# Antibody variants against a Pseudomonas EAL domain-containing protein

Target sequence: MSRDGKDTVYCNIQMPLPQGRELLQLVAELRESGKHFALDSVLNEMQHELISSIEFVEEQLSGVGG

Starting Fv (each chain numbered sequentially; H: marks heavy, L: light, and target residues have no prefix): VH: QVQLVQSGAEVKKPGASVKVSCKASGYTLGSALISWVRQAPGQGIEWMGWIIFRLGVTNYAQKVQGRVTMTTDRSTSTAYMDLRSLRSDDTAVYYCARDVLKRDPGGPAYYTDNVWGQGTTVTVSS VL: DVVMTQSPLSLPVTLGQPASISCRSSQSLLDFNGNNYLNWFQQRPGQSPRRLIYKASNRDSGVPDRFSGSGSGTDFTLKISRVEAEDVGFYYCMQDLHYPYTFGGGTKVEIK

Structure prediction before any mutation:
Amino acid sequence: MSRDGKDTVYCNIQMPLPQGRELLQLVAELRESGKHFALDSVLNEMQHELISSIEFVEEQLSGVGG
Amino acid sequence: QVQLVQSGAEVKKPGASVKVSCKASGYTLGSALISWVRQAPGQGIEWMGWIIFRLGVTNYAQKVQGRVTMTTDRSTSTAYMDLRSLRSDDTAVYYCARDVLKRDPGGPAYYTDNVWGQGTTVTVSS
Amino acid sequence: DVVMTQSPLSLPVTLGQPASISCRSSQSLLDFNGNNYLNWFQQRPGQSPRRLIYKASNRDSGVPDRFSGSGSGTDFTLKISRVEAEDVGFYYCMQDLHYPYTFGGGTKVEIK
Repeated sequence: MSRDGKDTVYCNIQMPLPQGRELLQLVAELRESGKHFALDSVLNEMQHELISSIEFVEEQLSGVGG
Repeated sequence: QVQLVQSGAEVKKPGASVKVSCKASGYTLGSALISWVRQAPGQGIEWMGWIIFRLGVTNYAQKVQGRVTMTTDRSTSTAYMDLRSLRSDDTAVYYCARDVLKRDPGGPAYYTDNVWGQGTTVTVSS
Repeated sequence: DVVMTQSPLSLPVTLGQPASISCRSSQSLLDFNGNNYLNWFQQRPGQSPRRLIYKASNRDSGVPDRFSGSGSGTDFTLKISRVEAEDVGFYYCMQDLHYPYTFGGGTKVEIK
């Protein structure tokens, strides 16, 4: 990050997989609506982080027997 | 090295549907974002939406909302775009494109490794 | 929708000479982290598009170094330092920050 962090909000949260999938869908719907334009870069980053984490967790669960 | 091979040209009447396929050749699509765009004859490029290959989560452009369904088949590394209630202004070349989500160490994730299919001509005429 | 305006619409160039294409967005494409969500695509005659530049200034894999992108916020430029015969075709800018993603109207590059 190139900012000094004085005006930065940090949010470190975790959630169960079903809620993660539901939140991903909600974030996609918010972006699709076009009503939250000022948040689009934040929502884009949330979307990428959710996709990455959900794919990792689902891959781990499908490979439990291996 | 990754190639996306799309299904062949289609000629349709107004009111019909078309389903275009997009298959990875030689590799699986895995953790990919598949985008669909179209280009009408002599026109620019219009984004239609995307699908996250593994998760099935979609986002559609409002202009085609309600008429489009994007799906994936992980076993064949194939993505599909189904456009219903066709109109003459849906005449276009339809492209699929793939991007992979990657992360710089200690940084944000971003989409890279962009690859396009060869295009599928869809003609809608009475 | 974010409107992407390209200029010029047609760009005749002499082989070996530079070319420059401008793209302006109706909304800022710059995020908090300093990233610009602006891409450049090339479409040669009869071919599918090919991405040249992502995040305003990063060349995609396999793209010759005669292509460069610059700009920030709402004003962006694609430059070809020395035009070659294979560079003939259409060039499009595209924003991928705000839905729906939108492309510029295109710039036709041709050899005069």

All structures and binding outcomes here are predictions, with no affinity measurements behind them.

## H:Tyrosine 111 to aspartate, L:phenylalanine 32 to glycine

In the starting design, the first reference, H:Tyr111 in CDR-H3 packs against His48. L:Phe32 in CDR-L1 rests on Arg3 and Thr8, and its backbone hydrogen-bonds to Arg3.

This variant's affinity probably sinks far below the reference. The aspartate finds no stable partner, and the glycine only grazes Arg3. Losing aromatic surface is a likely cost, though either swap could be responsible.

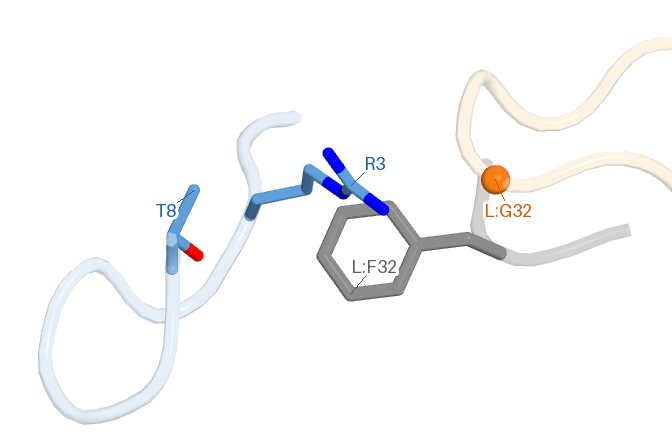
L:Phenylalanine 32 to glycine beside Arg3 and Thr8, with the old side chain gray, the new residue orange and the target blue. In every panel, a dashed line is a polar contact in that particular model; a bond that most other predictions lack is treated as absent in the text.

## H:Alanine 109 to serine, L:leucine 97 to aspartate

The backbone of H:Ala109 hydrogen-bonds to His48. L:Leu97 in CDR-L3 lies against Ser41, with a backbone hydrogen bond to Arg31.

The swaps are predicted to weaken affinity greatly. No reliable binding pose emerges, so the cause is uncertain, although an aspartate near the target's Asp40 could be repelled.

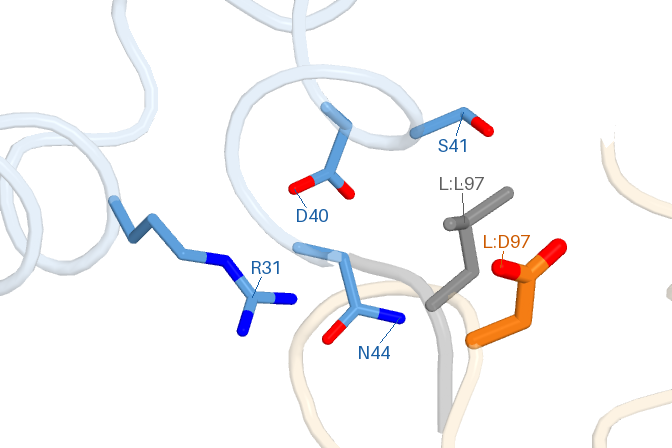
L:Leucine 97 to aspartate, with Arg31, Asp40, Ser41 and Asn44.

## H:Leucine 55 to valine

H:Leu55 in CDR-H2 packs against the helical residues Ile54 and Glu55.

Against the reference, the computed result is worse. Valine merely brushes Arg21, Ile54, Glu55 and Glu58, and H:Ser31 loses its hydrogen bond to Glu55. The shorter side chain probably cannot reach far enough to pack well.

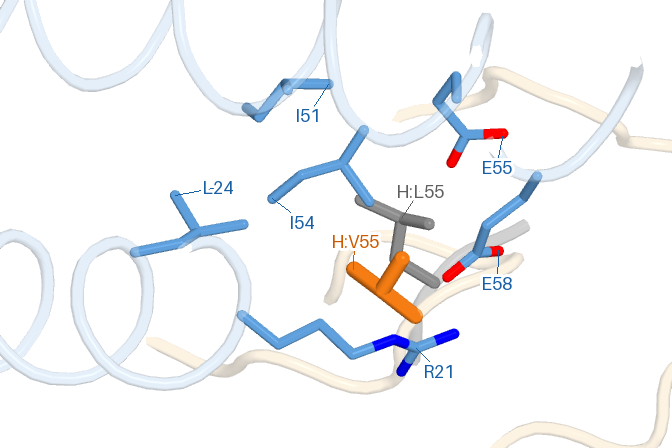
H:Leucine 55 to valine among Arg21, Leu24, Ile51, Ile54, Glu55 and Glu58.

## H:Tyrosine 111 to histidine

This swap gives a smaller ring to the tyrosine that packs against His48.

The variant's affinity probably falls below the reference. Histidine scarcely reaches His48, and H:Ser31 and H:Arg54 lose their contacts with Glu55. As with aspartate earlier, a smaller, more polar residue seems unable to replace tyrosine's broad face.

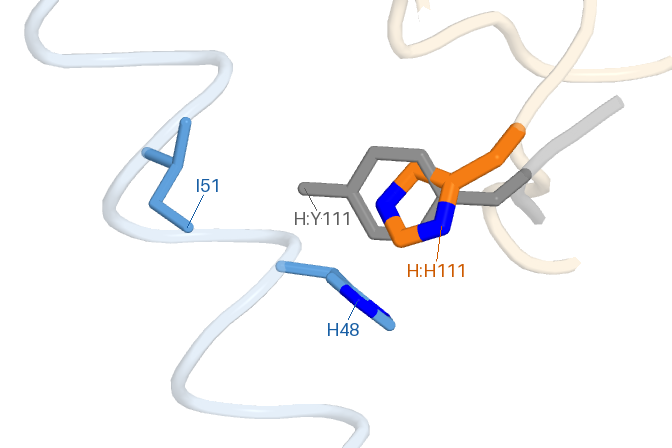
H:Tyrosine 111 to histidine, near His48 and Ile51.

## L:Tyrosine 99 to methionine

L:Tyr99 in CDR-L3 leans on Arg31 and hydrogen-bonds to Gln47.

The swap is predicted to improve affinity, and this variant becomes the reference. Methionine gives up the Gln47 bond but packs against both Arg31 and Glu32, while L:Tyr101 gains a hydrogen bond to Arg31. A flexible chain may fit the aliphatic stems of these charged residues better than a rigid ring does.

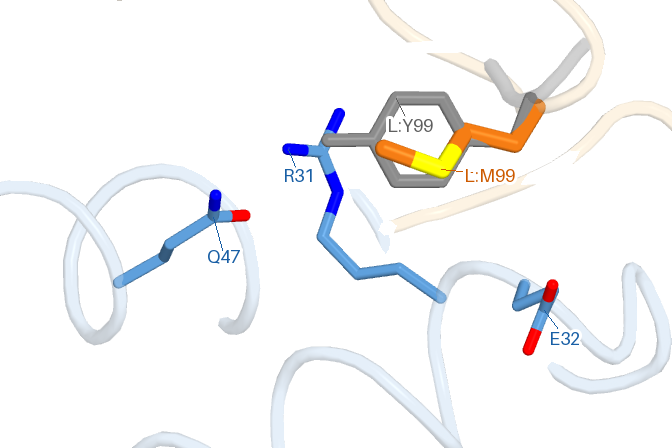
L:Tyrosine 99 to methionine, with Arg31, Glu32 and Gln47.

## H:Leucine 55 to methionine, H:asparagine 59 to phenylalanine

H:Leu55 now touches Ile51, Ile54 and Glu55. H:Asn59, also in CDR-H2, sits against Ala28 and hydrogen-bonds to its backbone.

The pair is computed to be far worse than the reference. Methionine keeps the leucine's partners and adds Leu24. Phenylalanine, unable to make the asparagine's bond, moves onto Arg31, which loses its bond to L:Tyr101. The ring is the likelier culprit, but the swaps are not separated.

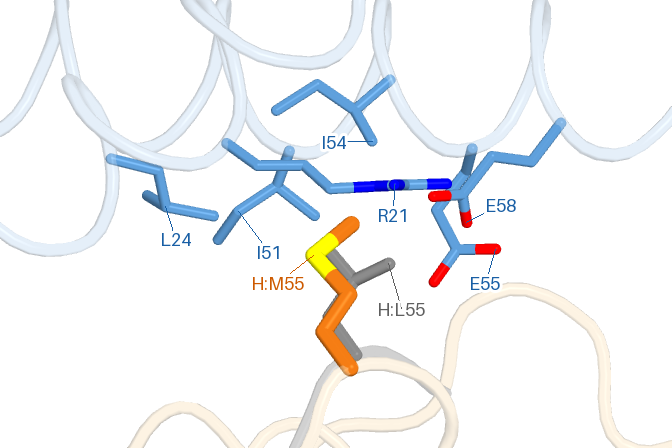
H:Leucine 55 to methionine among Arg21, Leu24, Ile51, Ile54, Glu55 and Glu58.

## L:Histidine 98 to aspartate

L:His98 in CDR-L3 packs against Phe37 and Asp40 and hydrogen-bonds to the latter.

This variant's affinity probably drops far below the reference. The complex cannot be modelled with confidence. Plausibly, the swap removes a ring from Phe37 while setting a negative charge against Asp40.

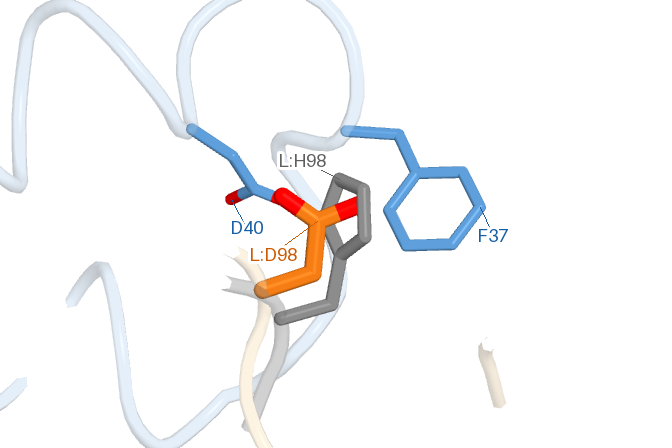
L:Histidine 98 to aspartate, with Phe37 and Asp40.

## H:Arginine 54 to serine, H:leucine 55 to aspartate

H:Arg54 lies along Glu55 and Glu59 and forms a salt bridge with Glu59. H:Leu55 covers Ile51, Ile54 and Glu55.

The swaps are expected to weaken affinity sharply. Serine only skims Glu58, and aspartate makes glancing contact with Arg21 and Leu24. Together they remove a positive charge and add a negative one beside an acidic helix, which probably compounds the lost hydrophobic packing.

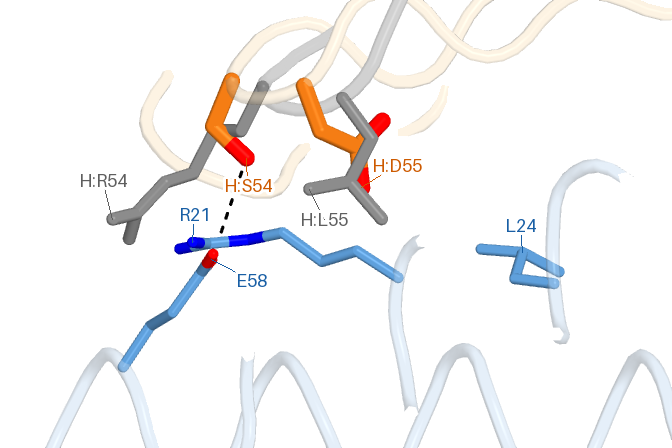
H:Arginine 54 to serine and H:leucine 55 to aspartate near Arg21, Leu24 and Glu58, with the old binder superposed on the new pose.

## H:Leucine 101 to histidine, L:histidine 98 to arginine

H:Leu101 in CDR-H3 nestles against His48, Ile51 and Ser52. L:His98 touches Phe37 and hydrogen-bonds to Asp40.

The computed outcome is far worse than the reference. Arginine keeps both partners and forms a salt bridge with Asp40, while the new histidine trades the leucine's packing for a hydrogen bond to Ser52. The polar gains apparently cannot repay the lost packing, though the arginine may carry its own cost.

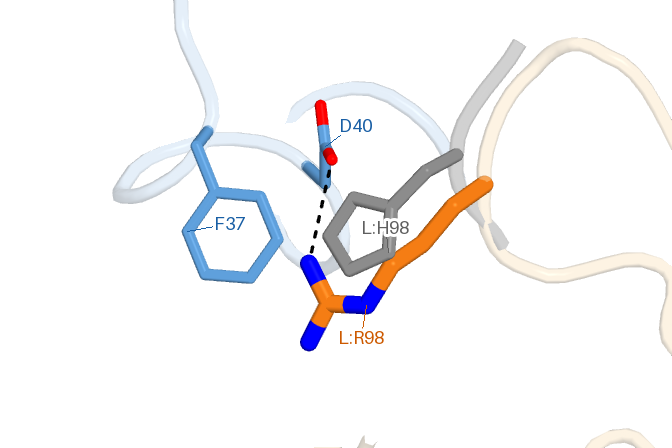
L:Histidine 98 to arginine, with Phe37 and Asp40.

## H:Alanine 109 to histidine, L:leucine 29 to valine

H:Ala109 touches His48 and bonds to it through the backbone. L:Leu29 in CDR-L1 has no steady target contact.

This variant's affinity probably rises above the reference, and both swaps are carried forward. Histidine hydrogen-bonds to Glu45 and packs against His48 and Glu49. New hydrogen bonds also join H:Tyr111 to His48 and H:Asn59 to Gln47. Valine stays clear of the target, so the histidine's reach is the likelier explanation, though it is not tested alone.

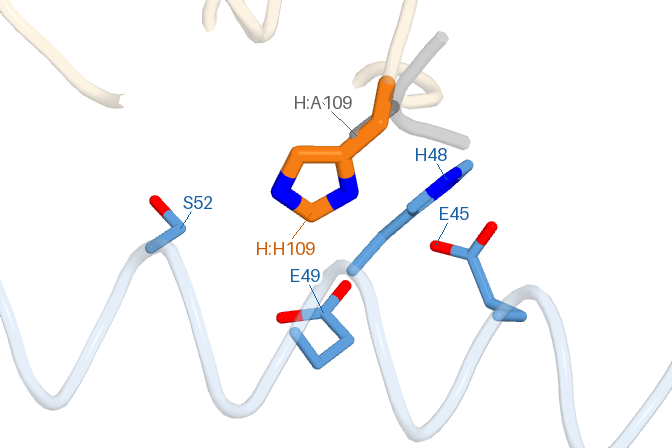
H:Alanine 109 to histidine, with Glu45, His48, Glu49 and Ser52.

## H:Isoleucine 52 to valine, L:asparagine 33 to lysine

H:Ile52 in CDR-H2 packs against Leu24 and Ile51, whereas L:Asn33 in CDR-L1 makes no lasting contact.

The swaps are predicted to improve affinity, and both enter the reference. Valine keeps only Ile51, and H:Leu55 regains a contact with Ile51 that the previous reference lacks. Lysine has no steady partner. A smaller side chain may let the loop settle, or lysine may complement the target's net negative charge; the contacts do not decide the matter.

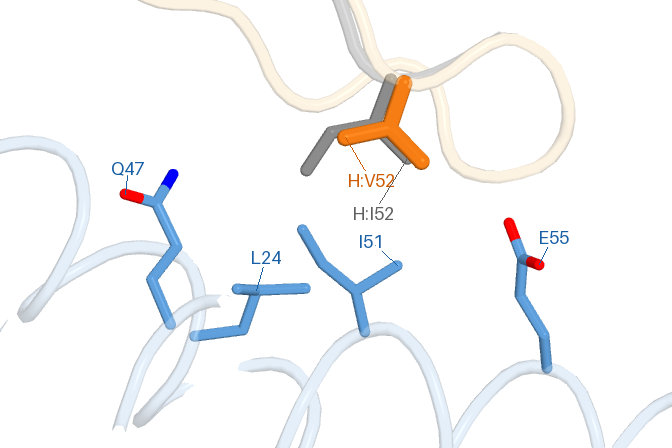
H:Isoleucine 52 to valine, with Leu24, Gln47, Ile51 and Glu55.

## H:Leucine 55 to isoleucine, H:asparagine 59 to phenylalanine

H:Leu55 now packs against Arg21, Ile51, Ile54 and Glu55, with a backbone bond to Arg21. H:Asn59 hydrogen-bonds to Gln47 and the Ala28 backbone.

Against the reference, the prediction is far worse. Isoleucine exchanges Arg21 for Leu24. Phenylalanine touches Ala28, Arg31 and Gln47 without hydrogen-bonding, and L:Tyr101 again loses its bond to Arg31. That recurrence casts suspicion on the ring without clearing the isoleucine.

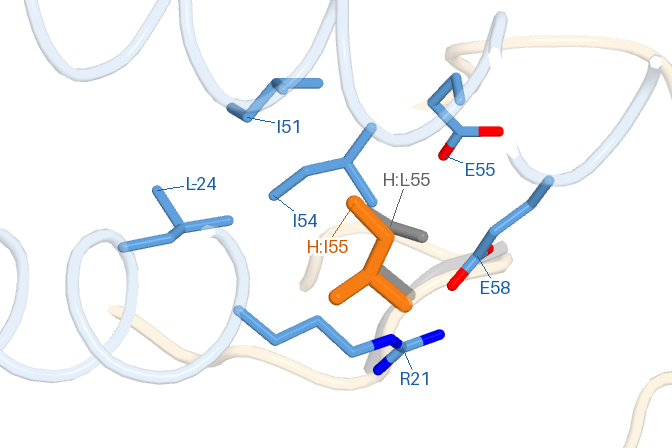
H:Leucine 55 to isoleucine among Arg21, Leu24, Ile51, Ile54, Glu55 and Glu58.

## H:Proline 108 to tryptophan, H:histidine 109 to threonine

H:Pro108 hardly reaches Glu45. H:His109 hydrogen-bonds to Glu45 and Ser52 and packs against His48 and Glu49.

This variant's affinity probably sinks below the reference. Tryptophan spreads over all of the histidine's partners, but threonine holds none, and H:Tyr111 loses its bond to His48. Covering this polar patch seems a poor substitute for hydrogen-bonding to it, and removing proline may also loosen the loop.

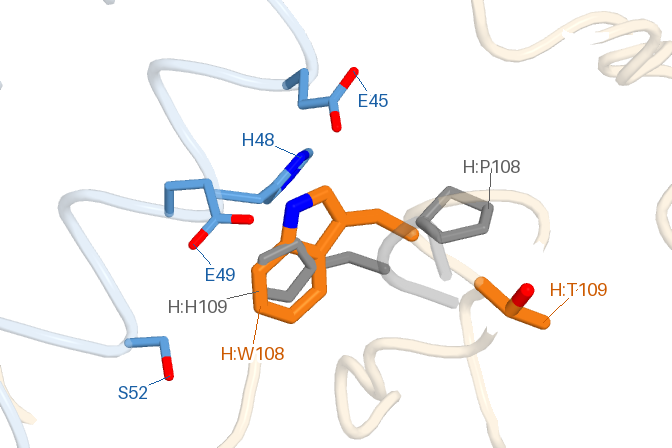
H:Proline 108 to tryptophan and H:histidine 109 to threonine, with Glu45, His48, Glu49 and Ser52.

## H:Asparagine 59 to tyrosine

Here the asparagine that bonds to Gln47 and the Ala28 backbone is replaced on its own.

The swap is predicted to weaken affinity. Tyrosine packs against Arg31 and Glu32 instead, and the bond from L:Tyr101 to Arg31 disappears, as it does with phenylalanine. This isolated change suggests that the site needs a compact amide and that a ring disturbs the neighboring light chain contact.

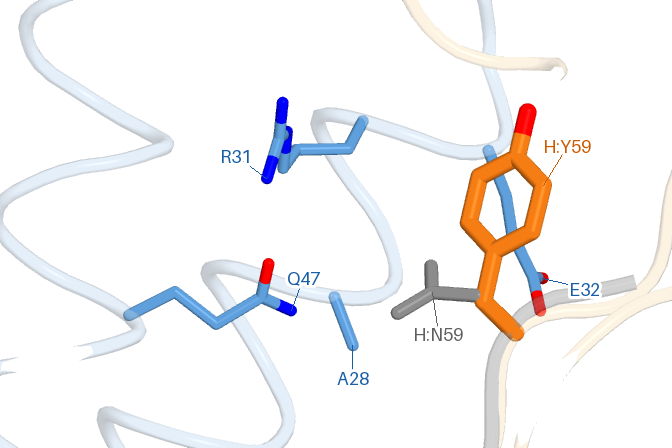
H:Asparagine 59 to tyrosine, with Ala28, Arg31, Glu32 and Gln47.

## H:Glycine 107 to tyrosine, L:glutamine 27 to leucine

H:Gly107 in CDR-H3 has no stable target contact, and L:Gln27 in CDR-L1 rests on Phe37.

The computed result is about equivalent to the reference, which stays unchanged. Tyrosine finds no steady partner, and leucine takes over the Phe37 contact. That contact seems to accept either a polar or a nonpolar side chain.

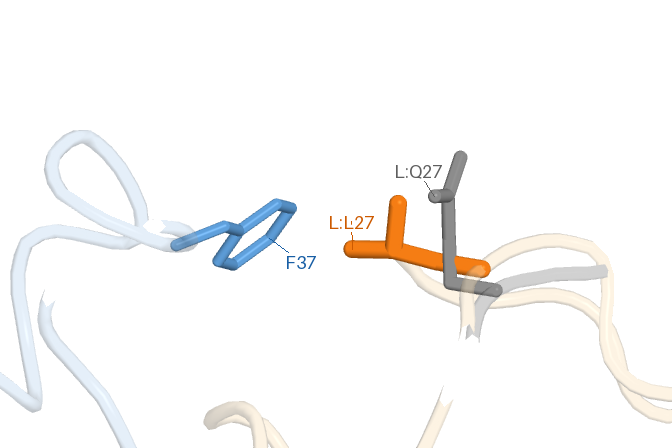
L:Glutamine 27 to leucine beside Phe37.

## H:Leucine 101 to lysine, L:tyrosine 101 to histidine

H:Leu101 packs against His48 and Ile51. L:Tyr101 in CDR-L3 hydrogen-bonds to Arg31.

This variant's affinity probably falls below the reference. Lysine touches His48 and bonds to its backbone and to Ser52, but leaves Ile51. The shorter histidine loses Arg31. Either loss could matter, although both polar replacements of H:Leu101 abandon Ile51, suggesting a need for a hydrophobic residue.

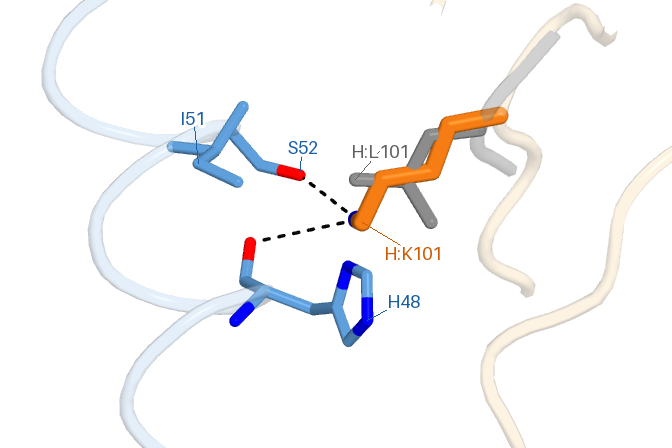
H:Leucine 101 to lysine, with His48, Ile51 and Ser52.

## H:Valine 57 to isoleucine

H:Val57 in CDR-H2 sits against Leu24.

The swap is predicted to leave affinity about as it is, and is not kept. Isoleucine retains Leu24 and also reaches Gln25. The extra carbon fits, but probably buries little useful surface against this polar neighbor.

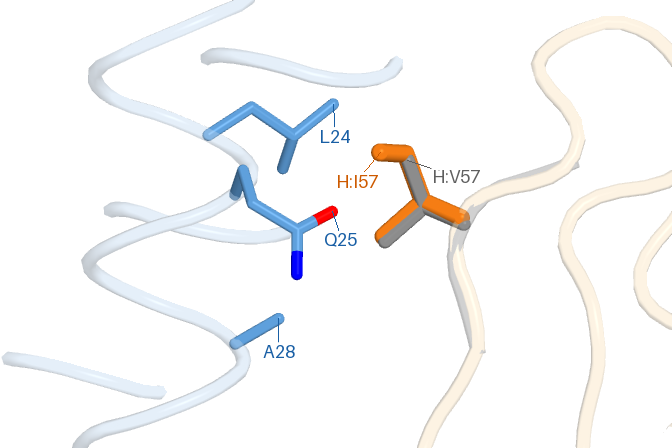
H:Valine 57 to isoleucine, with Leu24, Gln25 and Ala28.

## H:Valine 52 to serine, H:asparagine 59 to tyrosine

H:Val52 packs against Ile51, and H:Asn59 bonds to Gln47 and the Ala28 backbone.

The pair is computed to be far worse than the reference. Serine leaves Ile51 and only brushes Glu55, while tyrosine again moves onto Arg31 and Glu32 and the L:Tyr101 bond is lost. The drop exceeds that of tyrosine alone, implying a further cost from losing valine's hydrophobic contact.

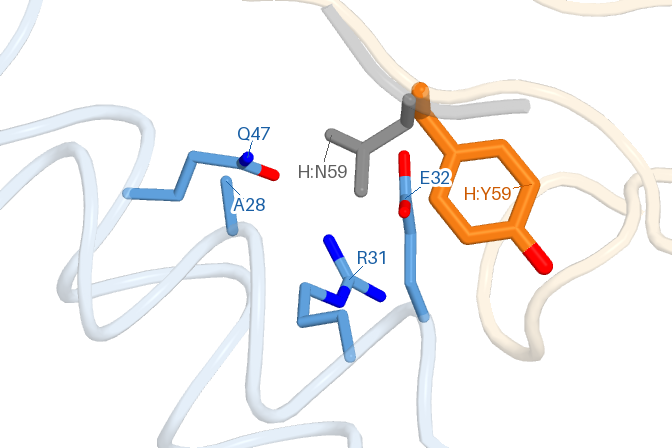
H:Asparagine 59 to tyrosine, with Ala28, Arg31, Glu32 and Gln47.

## The final design

The best design carries H:isoleucine 52 to valine, H:alanine 109 to histidine, L:leucine 29 to valine, L:asparagine 33 to lysine and L:tyrosine 99 to methionine. It is predicted to bind far better than the start, with a confidently modelled interface.

Final sequences: VH: QVQLVQSGAEVKKPGASVKVSCKASGYTLGSALISWVRQAPGQGIEWMGWIVFRLGVTNYAQKVQGRVTMTTDRSTSTAYMDLRSLRSDDTAVYYCARDVLKRDPGGPHYYTDNVWGQGTTVTVSS VL: DVVMTQSPLSLPVTLGQPASISCRSSQSVLDFKGNNYLNWFQQRPGQSPRRLIYKASNRDSGVPDRFSGSGSGTDFTLKISRVEAEDVGFYYCMQDLHMPYTFGGGTKVEIK

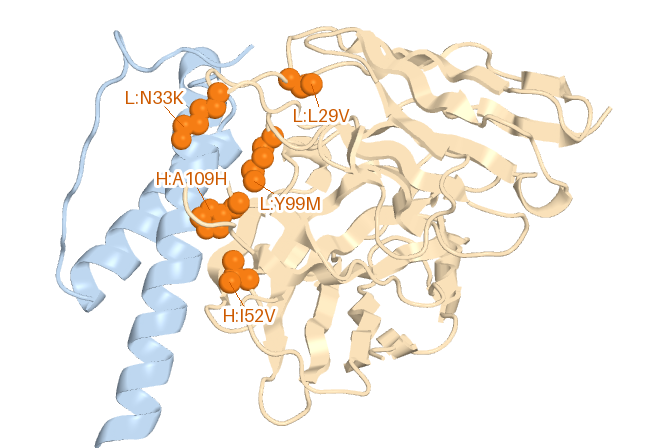
The final complex, with the target pale blue, the binder pale orange and side chains that differ from the start as orange spheres.

## What this target wants from a binder

The predictions favor hydrophobic cover for the helical patch around Leu24, Ile51 and Ile54: valine at H:52, leucine at H:55 and H:101, and valine or isoleucine at H:57. Around His48 they favor tyrosine at H:111 and a histidine at H:109 that can hydrogen-bond to Glu45 and Ser52. H:Arg54 and H:Arg103 supply positive partners for Glu59 and Glu49.

Near Arg31, the favored arrangement is a small amide at H:59 bonding to Ala28 and Gln47, a flexible methionine at L:99, and a tyrosine at L:101 long enough to reach the arginine. Histidine at L:98 suits Phe37 and Asp40.

The predictions argue against aromatic rings at H:59, a shorter side chain at H:55, polar residues at H:52 or H:101, and aspartate facing this acidic surface. Added contacts, even a salt bridge, bring no predicted gain in variants that also give up well-fitted packing or hydrogen bonds.